Side-chain swaps in an antibody against a Microbacteriaceae DNA-binding protein

The target, a DNA-binding protein from Microbacteriaceae (possibly one domain of it): MSTTVTLDRLTYPVTEVIRISGLSRSEVYRRVKTGDLDSIRVGAKSGKIAVPAAALAKLLNGTTND

The starting antibody Fv: VH: QVQLQESGPGLVKPSETLSLTCTVSGGSHSISNLYLGWIRQPPGKGLEWIGSIAGGDNTNYNPSLKSRVTISVDTSKNQFSLKMNSMTAADTAVYYCARLMLVLIFSDGPQLSFALQYWGQGTLVTVSS VL: QSALTQPPSVSGAPGQRVAISCTGSSADSGDDIVAHWYQQLPRTAPKLLIYGNSNRPSGVPDRFSGSQSGTSASLVITGLQPEDEADYFCQSDLGGGTIRVFGTGTKVTVL

Backbone model:
């Protein structure tokens, strides 16, 4: 049994990560904070968080396979 | 809906440089956050990958064409371009731009591959004196 | 770069089943193939038909199906229709997703 995921962008805002993964907003931010979900800042030091496609894919693999 | 449209000259002289532009429309995302590519097809023949660009500057080229090919993005116009130097008759083909999609398969470990999700209509480029 | 091998042509009568194979070179890898399939109607651009071996994009009829076994993939058309007469290409990647490699192409003829 295999699971297929498609990602057509390089990075995703947290709002999209919440929608795609089904995790709560607080859980997504927790994983970002702990480093369990790789992310980058866009813009200044306090800029918006963006999640690279590879990191989102890794998250989804753990979510769908669990 | 996402649309891609190639534009550029249909006739190129031997040894000259081909310059094509692809306009990406119908999406809500910056072209610099997309995976984009160029493909060609000689008349009556199969498909050949030329190269891709991601993030506005991360290029990957077919090794057989790499010395002659440059792909670049103009985010202000939602366009990306193909330049191919030293054209010959063997380069006569329909040239397509495309938007790529990363496909991940999870089974006994992740497998990944890019699919060409959306294609332009194509433009014939003839190399003739 | 290795091309993916497909039969040059297949044919069938309306309503019949046809299958198209797509095989990677044994010299390139023993890894399972991840194949995508494109339909190219005469004088038109290719259109994504199947991705990730077996997934249909929205709008693709369920008489098109894909599968994979080892380094080979297969596209099956059941209930063959006259509008299915086209060229079909498989495609996969090499180099960890940096190089797209197309199959040699298969012309489907509806008799």
């Amino acid at each position: 049994m295999s699971t297929t995921v498609t990602l057509d962008r390089l990075t995703y805002p947290v709002t999209e990560v919440i929608r795609i993964s089904g995790l709560s907003r607080s859980e997504v931010y927790r994983r970002v904070k702990t480093g369990d979900l790789d992310s980058i800042r866009v813009g200044a030091k306090s800029g918006k968080i963006a999640v690279p496609a590879a990191a989102l894919a890794k998250l989804l693999n753990g979510t769908t396979n669990d | 809906q996402v649309q891609l449209q190639e534009s550029g000259p249909g006739l190129v002289k031997p040894s000259e440089t081909l310059s094509l532009t692809c306009t990406v429309s119908g999406g809500s995302h910056s072209i610099s956050n997309l995976y984009l590519g160029w493909i060609r097809q000689p008349p009556g023949k199969g498909l050949e990958w030329i190269g891709s660009i991601a993030g506005g500057d991360n290029t990957n080229y077919n090794p057989s064409l790499k010395s002659r090919v440059t792909i670049s993005v103009d985010t202000s116009k939602n366009q990306f371009s193909l330049k191919m130097n030293s054209m010959t008759a063997a380069d006569t083909a329909v040239y397509y731009c495309a938007r790529l999609m990363l496909v991940l398969i999870f089974s006994d470990g992740p497998q990944l591959s890019f699919a060409l999700q959306y294609w332009g209509q194509g433009t014939l480029v003839t190399v003739s004196s | 770069q290795s091309a993916l091998t497909q039969p040059p042509s297949v044919s069938g009568a309306p309503g019949q089943r046809v299958a198209i194979s797509c095989t990677g070179s044994s010299a390139d890898s023993g890894d399972d193939i991840v194949a995508h399939w494109y339909q190219q109607l005469p004088r038109t651009a290719p259109k994504l038909l199947i991705y990730g071996n077996s997934n249909r994009p929205s709008g693709v009829p369920d008489r098109f199906s894909g599968s994979q076994s080892g380094t080979s993939a297969s596209l099956v058309i059941t209930g063959l229709q006259p509008e299915d007469e086209a060229d079909y290409f498989c495609q996969s990647d090499l180099g960890g997703g940096t190089i797209r490699v197309f199959g040699t192409g298969t012309k489907v003829t509806v008799l």

The site combines the target's N-terminal stretch, M1 to T11, with helical residues A53, A57, L60, N61 and T64. Within that stretch, T3 to L7 form a strand and D8 to T11 a loop. At the start, CDR-H3 runs alongside the strand, with VH L102, L104 and F106 making backbone hydrogen bonds to target L7, V5 and T3. CDR-H1 meets the loop, while VL Y51 and N55 sit against target T4.

All structures and effects on binding here are computed, not measured. Antibody residues carry VH or VL and are numbered sequentially along each chain. Each step makes a swap in the running best and is compared with it.

1. Q: What does VH L100H do in CDR-H3? A: It is predicted to weaken binding, so the starting design stays. The leucine only grazes target D8, and with histidine there is no reliable model of the complex. So slight a contact does not explain the loss, though the ring may sit poorly within the antibody's own loop.

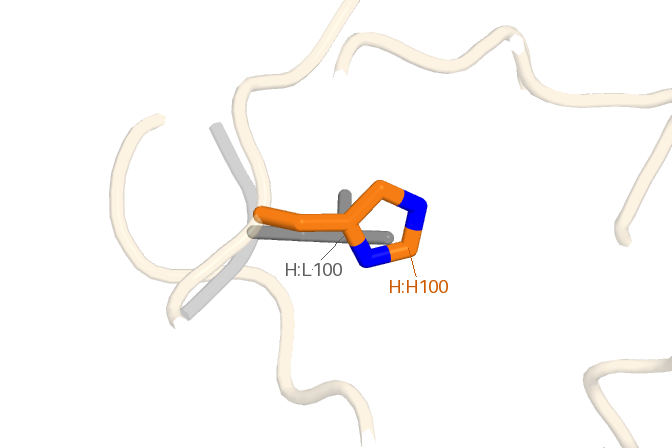
VH L100H, with no target residue near enough to draw; close-ups show the old side chain in gray, the new one in orange and target residues in blue. Dashes in these pictures mark polar contacts in a single prediction; the discussion ignores those that don't recur across predictions.

2. Q: How does VH Y35K fare in CDR-H1? A: Predicted binding is about the same, and tyrosine stays. Its ring lies against target D8, R9 and L10, whereas lysine only brushes L10. A positive charge might seem a natural partner for D8, but no salt bridge appears. The tyrosine's packing seems to be dispensable.

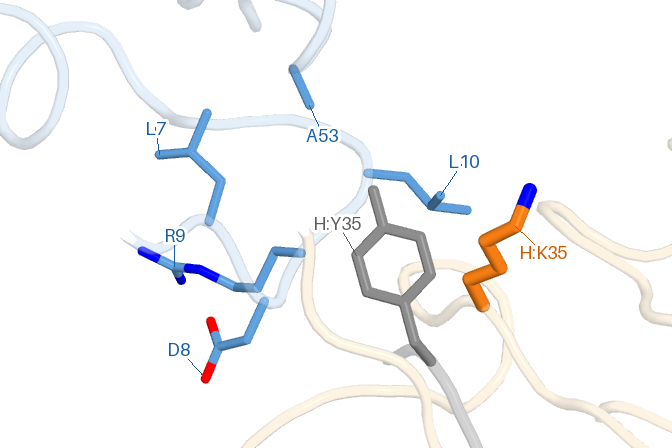
VH Y35K with target L7, D8, R9, L10 and A53.

3. Q: What comes of VH G56S in CDR-H2? A: The swap is computed to be favorable and joins the running best. Neither glycine nor serine keeps a steady contact with the target, so the interface offers no direct explanation. Serine allows fewer backbone shapes than glycine and might steady the loop, but that is an inference.

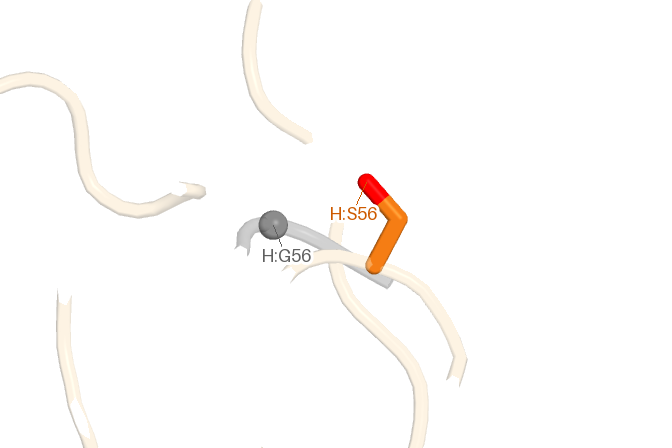
VH G56S, with no target residue close enough to be drawn.

4. Q: What happens with VL G52R in CDR-L2? A: It is predicted to impair binding severely and is dropped. Glycine sits at the margin of target T4, and with arginine the complex can no longer be modelled with confidence. A long, charged side chain may have no room here, between VL Y51 and the target strand.

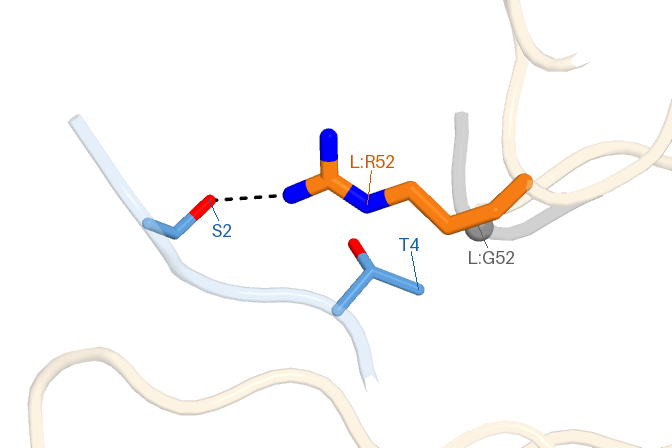
VL G52R with target S2 and T4.

5. Q: How does VH P110M play out in CDR-H3? A: It is predicted to strengthen binding greatly, and the running best now carries VH G56S+P110M. Proline rests on target N61 alone. Methionine keeps that contact and also reaches A57, one helical turn away. Its long, flexible, nonpolar side chain plausibly covers the surface that the small alanine leaves open.

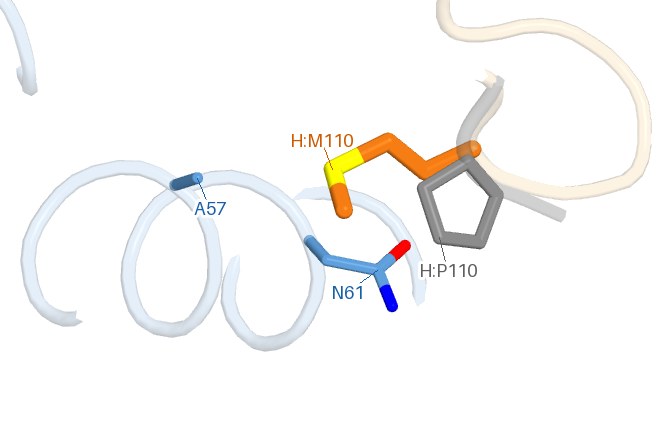
VH P110M with target A57 and N61.

6. Q: What is the effect of VH L104V, alongside the target strand? A: The score is essentially level, so leucine stays. Valine keeps the backbone hydrogen bond to target V5 and the contact with A57, but loses leucine's packing on V5 and L7. Elsewhere, VH F106 gains a contact with target T3, and VH N33 loses a hydrogen bond to the backbone of target L10. The strand pairing may matter more here than side-chain length.

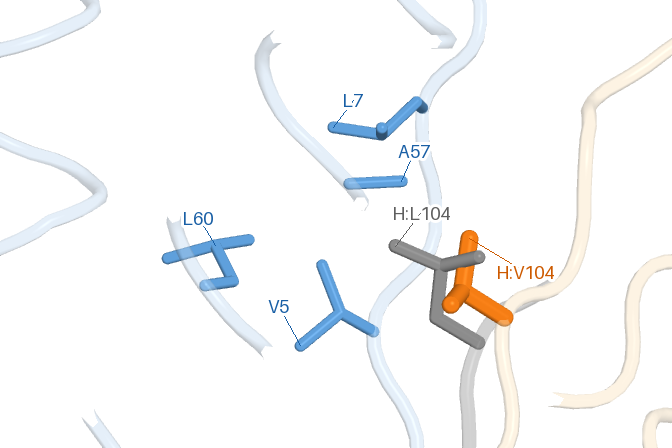
VH L104V with target V5, L7, A57 and L60.

7. Q: What does VH F106W do further along CDR-H3? A: It is far inferior by the score and is set aside. Tryptophan keeps phenylalanine's backbone bond to target T3 and its packing on V5, L60 and N61. It even adds packing on T3 and T64 and a hydrogen bond to N61. However, VH M110 loses target A57, and VL Y51 loses target T4. The larger ring may win its contacts by unsettling better ones nearby.

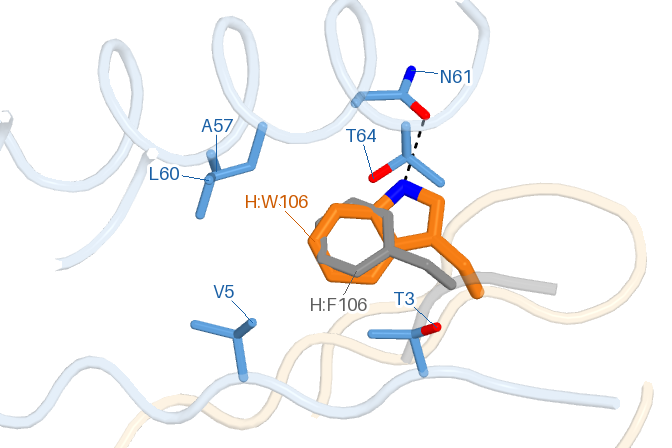
VH F106W with target T3, V5, A57, L60, N61 and T64.

8. Q: How about VH I105V, next door in CDR-H3? A: No real change in binding is predicted, and isoleucine remains. Both side chains merely skim target S2, T3 and T4, although with valine VH F106 picks up a contact with T3. Both are branched at the beta carbon and suit a strand, so the extra carbon of isoleucine probably does little.

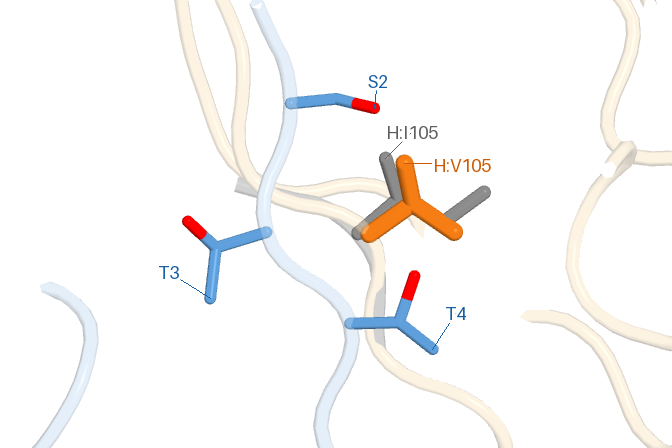
VH I105V with target S2, T3 and T4.

9. Q: Where does VH M110I lead? A: The swap is expected to hurt badly, so methionine is kept. Isoleucine touches target N61 but misses A57, just as proline did. VH L104 also loses its packing on target V5, and VL Y51 on target T4. Being hydrophobic is apparently not enough at this position: the three residues tried suggest that methionine's unbranched reach is what counts.

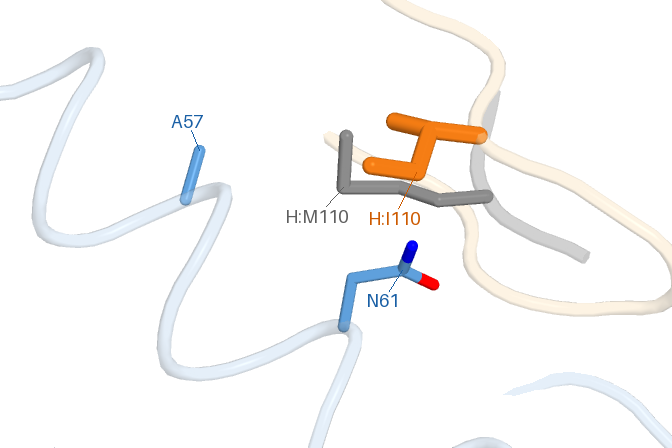
VH M110I with target A57 and N61.

10. Q: What does VH H29S change in CDR-H1? A: Computed binding hardly moves, and histidine stays. Serine, like histidine, hydrogen-bonds to target R9 and packs against it. A small hydroxyl side chain seems able to do the job, which suggests that this contact does not depend on the ring.

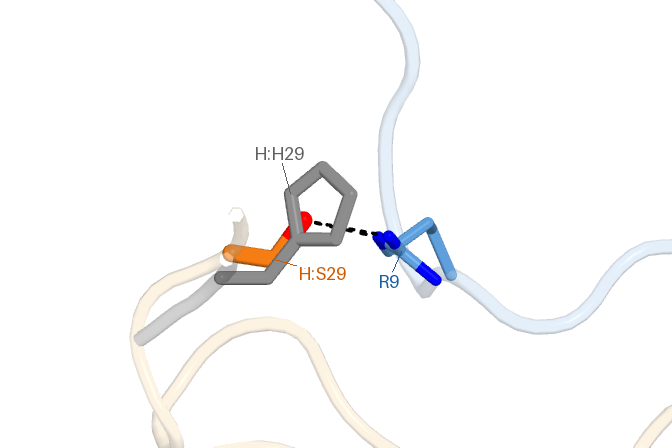
VH H29S with target R9.

11. Q: How does VH R99Y fare at the base of CDR-H3? A: It comes out about even by the score and is not carried forward. Arginine forms a salt bridge with target D8, while tyrosine simply packs against that residue. The charge pair may be worth less than it looks, since charged groups pay to shed water, or the ring's packing may make up for its loss.

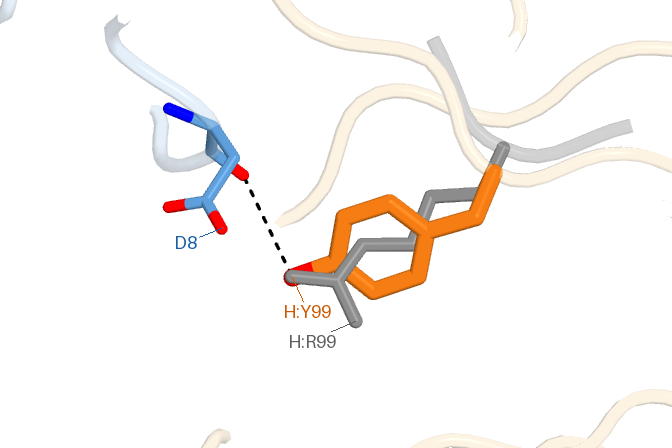
VH R99Y with target D8.

12. Q: What follows from VH Y35F? A: The swap is computed to be neutral, leaving tyrosine in place. Phenylalanine covers the same target residues, D8, R9 and L10, so the hydroxyl appears to add little. VL Y51 loses its contact with target T4, here without an evident cost.

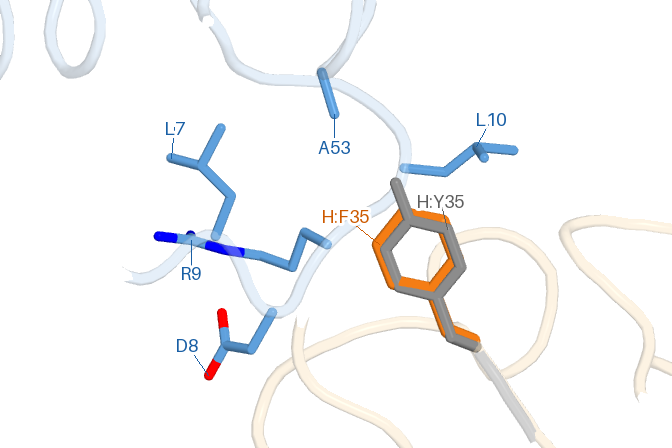
VH Y35F with target L7, D8, R9, L10 and A53.

13. Q: What does VL P57A do in CDR-L2? A: Predicted binding is largely unchanged, and proline is retained. Neither residue has a lasting contact with the target. Alanine relaxes proline's constraint on the backbone, but the modelled interface seems indifferent to that.

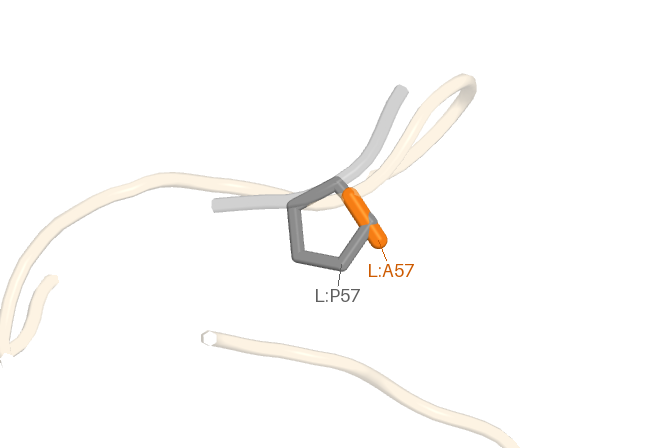
VL P57A, with no target residue near enough to show.

14. Q: What comes of VH L100E? A: It is expected neither to help nor to hurt, so leucine stays. Glutamate, like leucine, only grazes target D8, and the two negative charges bring no apparent penalty. VH F106 gains target T64 as VL Y51 loses target T4. Since glutamate is tolerated, polarity alone is unlikely to explain the histidine result in step 1.

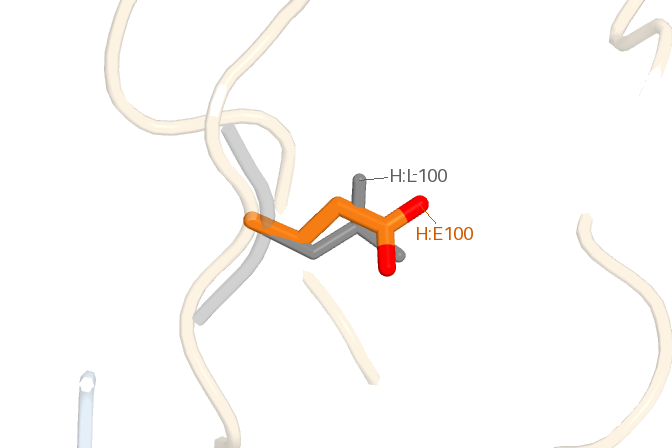
VH L100E, with no target residue within drawing range.

15. Q: How does VH N33D play out in CDR-H1? A: The score stays about where it was, and asparagine is kept. Aspartate preserves the backbone-to-backbone bond with target L10, the other hydrogen bonds to the L10 and T11 backbone, and the bond to the T11 side chain. The two residues have nearly the same shape and both accept hydrogen bonds, which probably matters more here than charge.

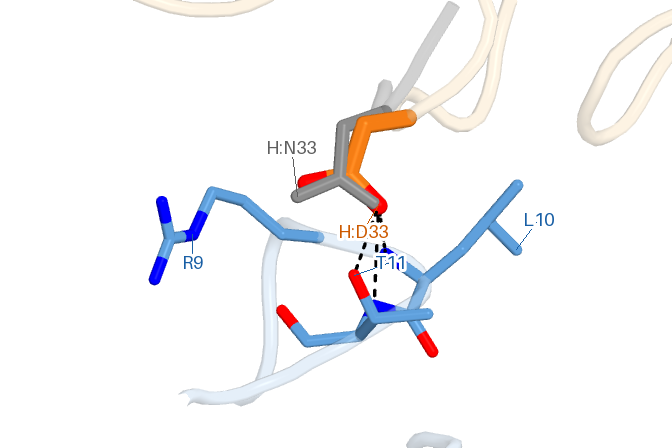
VH N33D with target R9, L10 and T11.

16. Q: What is the effect of VH H29Y? A: Binding is predicted to be much the same, so histidine remains. Tyrosine also hydrogen-bonds to target R9 and lies against it. Three polar residues of quite different sizes now give the same contacts, perhaps because the flexible arginine can adjust to each.

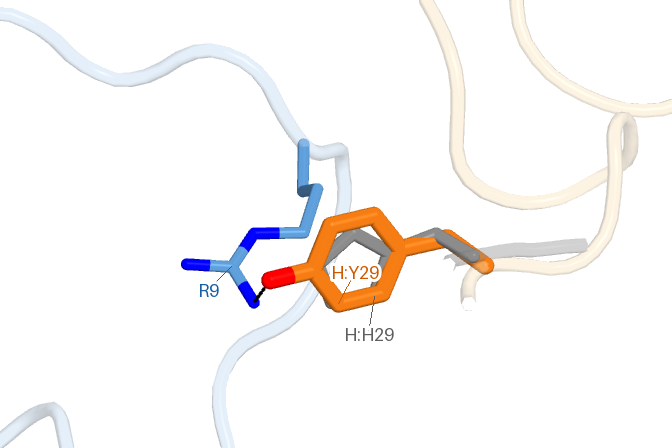
VH H29Y with target R9.

17. Q: What happens with VH Y35W? A: It is predicted to improve binding and enters the running best. Tryptophan keeps tyrosine's packing on target D8, R9 and L10 and extends to A53 in the helix. Lysine and phenylalanine made no such contact and brought no gain. The likely benefit is that the double ring spans both loop and helix.

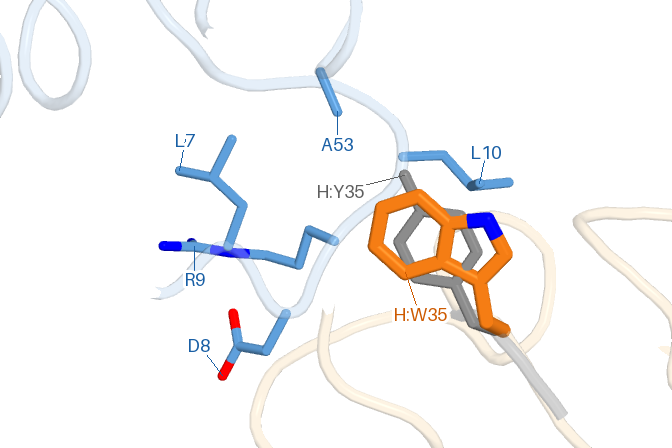
VH Y35W with target L7, D8, R9, L10 and A53.

18. Q: How does VL P57A fare now that VH W35 is present? A: Again the computed effect is negligible, and proline stays. Neither proline nor alanine engages the target steadily. The agreement with step 13 suggests that this position has little bearing on the interface in either background.

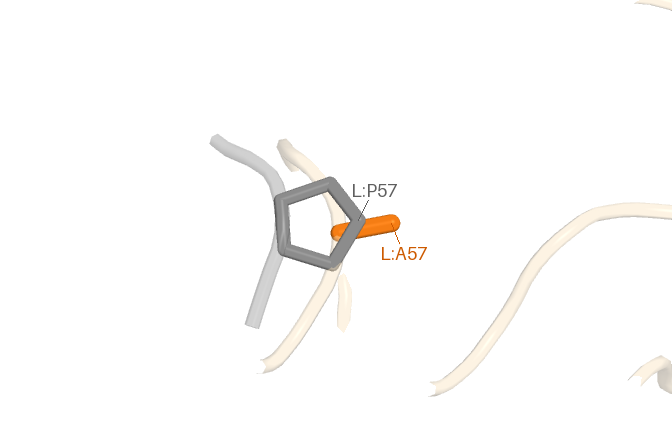
VL P57A, again with no target residue close enough to be drawn.

The overall best design carries VH Y35W+G56S+P110M. It is far superior to the start by the score, and its interface is predicted with confidence.

Its sequence: VH: QVQLQESGPGLVKPSETLSLTCTVSGGSHSISNLWLGWIRQPPGKGLEWIGSIAGSDNTNYNPSLKSRVTISVDTSKNQFSLKMNSMTAADTAVYYCARLMLVLIFSDGMQLSFALQYWGQGTLVTVSS VL: QSALTQPPSVSGAPGQRVAISCTGSSADSGDDIVAHWYQQLPRTAPKLLIYGNSNRPSGVPDRFSGSQSGTSASLVITGLQPEDEADYFCQSDLGGGTIRVFGTGTKVTVL

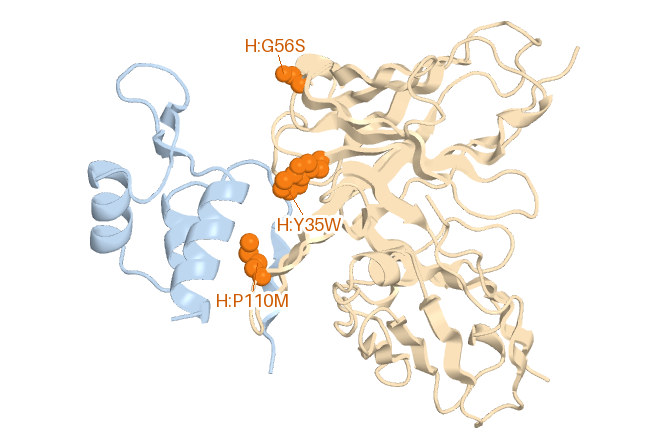
The whole final complex, with the target in pale blue, the antibody in pale orange and the side chains that differ from the start as orange spheres.

So what does this target want? The predictions favor a binder that pairs with its N-terminal strand and reaches across to the helix. VH L102, L104 and F106 supply the backbone bonds to target L7, V5 and T3, with nonpolar side chains packed alongside. VH N33 holds target L10 and T11, and VL Y51 and N55 flank target T4.

The gains that contacts can explain both come from reaching a helical alanine: a long, unbranched methionine at VH 110 for target A57, and a broad tryptophan at VH 35 for target A53. Serine at VH 56 is also favored, for reasons the contacts leave open.

Other positions look more forgiving. The predictions accept histidine, serine or tyrosine at VH 29, asparagine or aspartate at VH 33, arginine or tyrosine at VH 99, and valine at VH 104 or 105.

They disfavor proline or isoleucine at VH 110, histidine at VH 100, arginine in place of VL G52, and tryptophan in place of VH F106. Added bulk is favored where it reaches new target surface while leaving the neighboring contacts intact.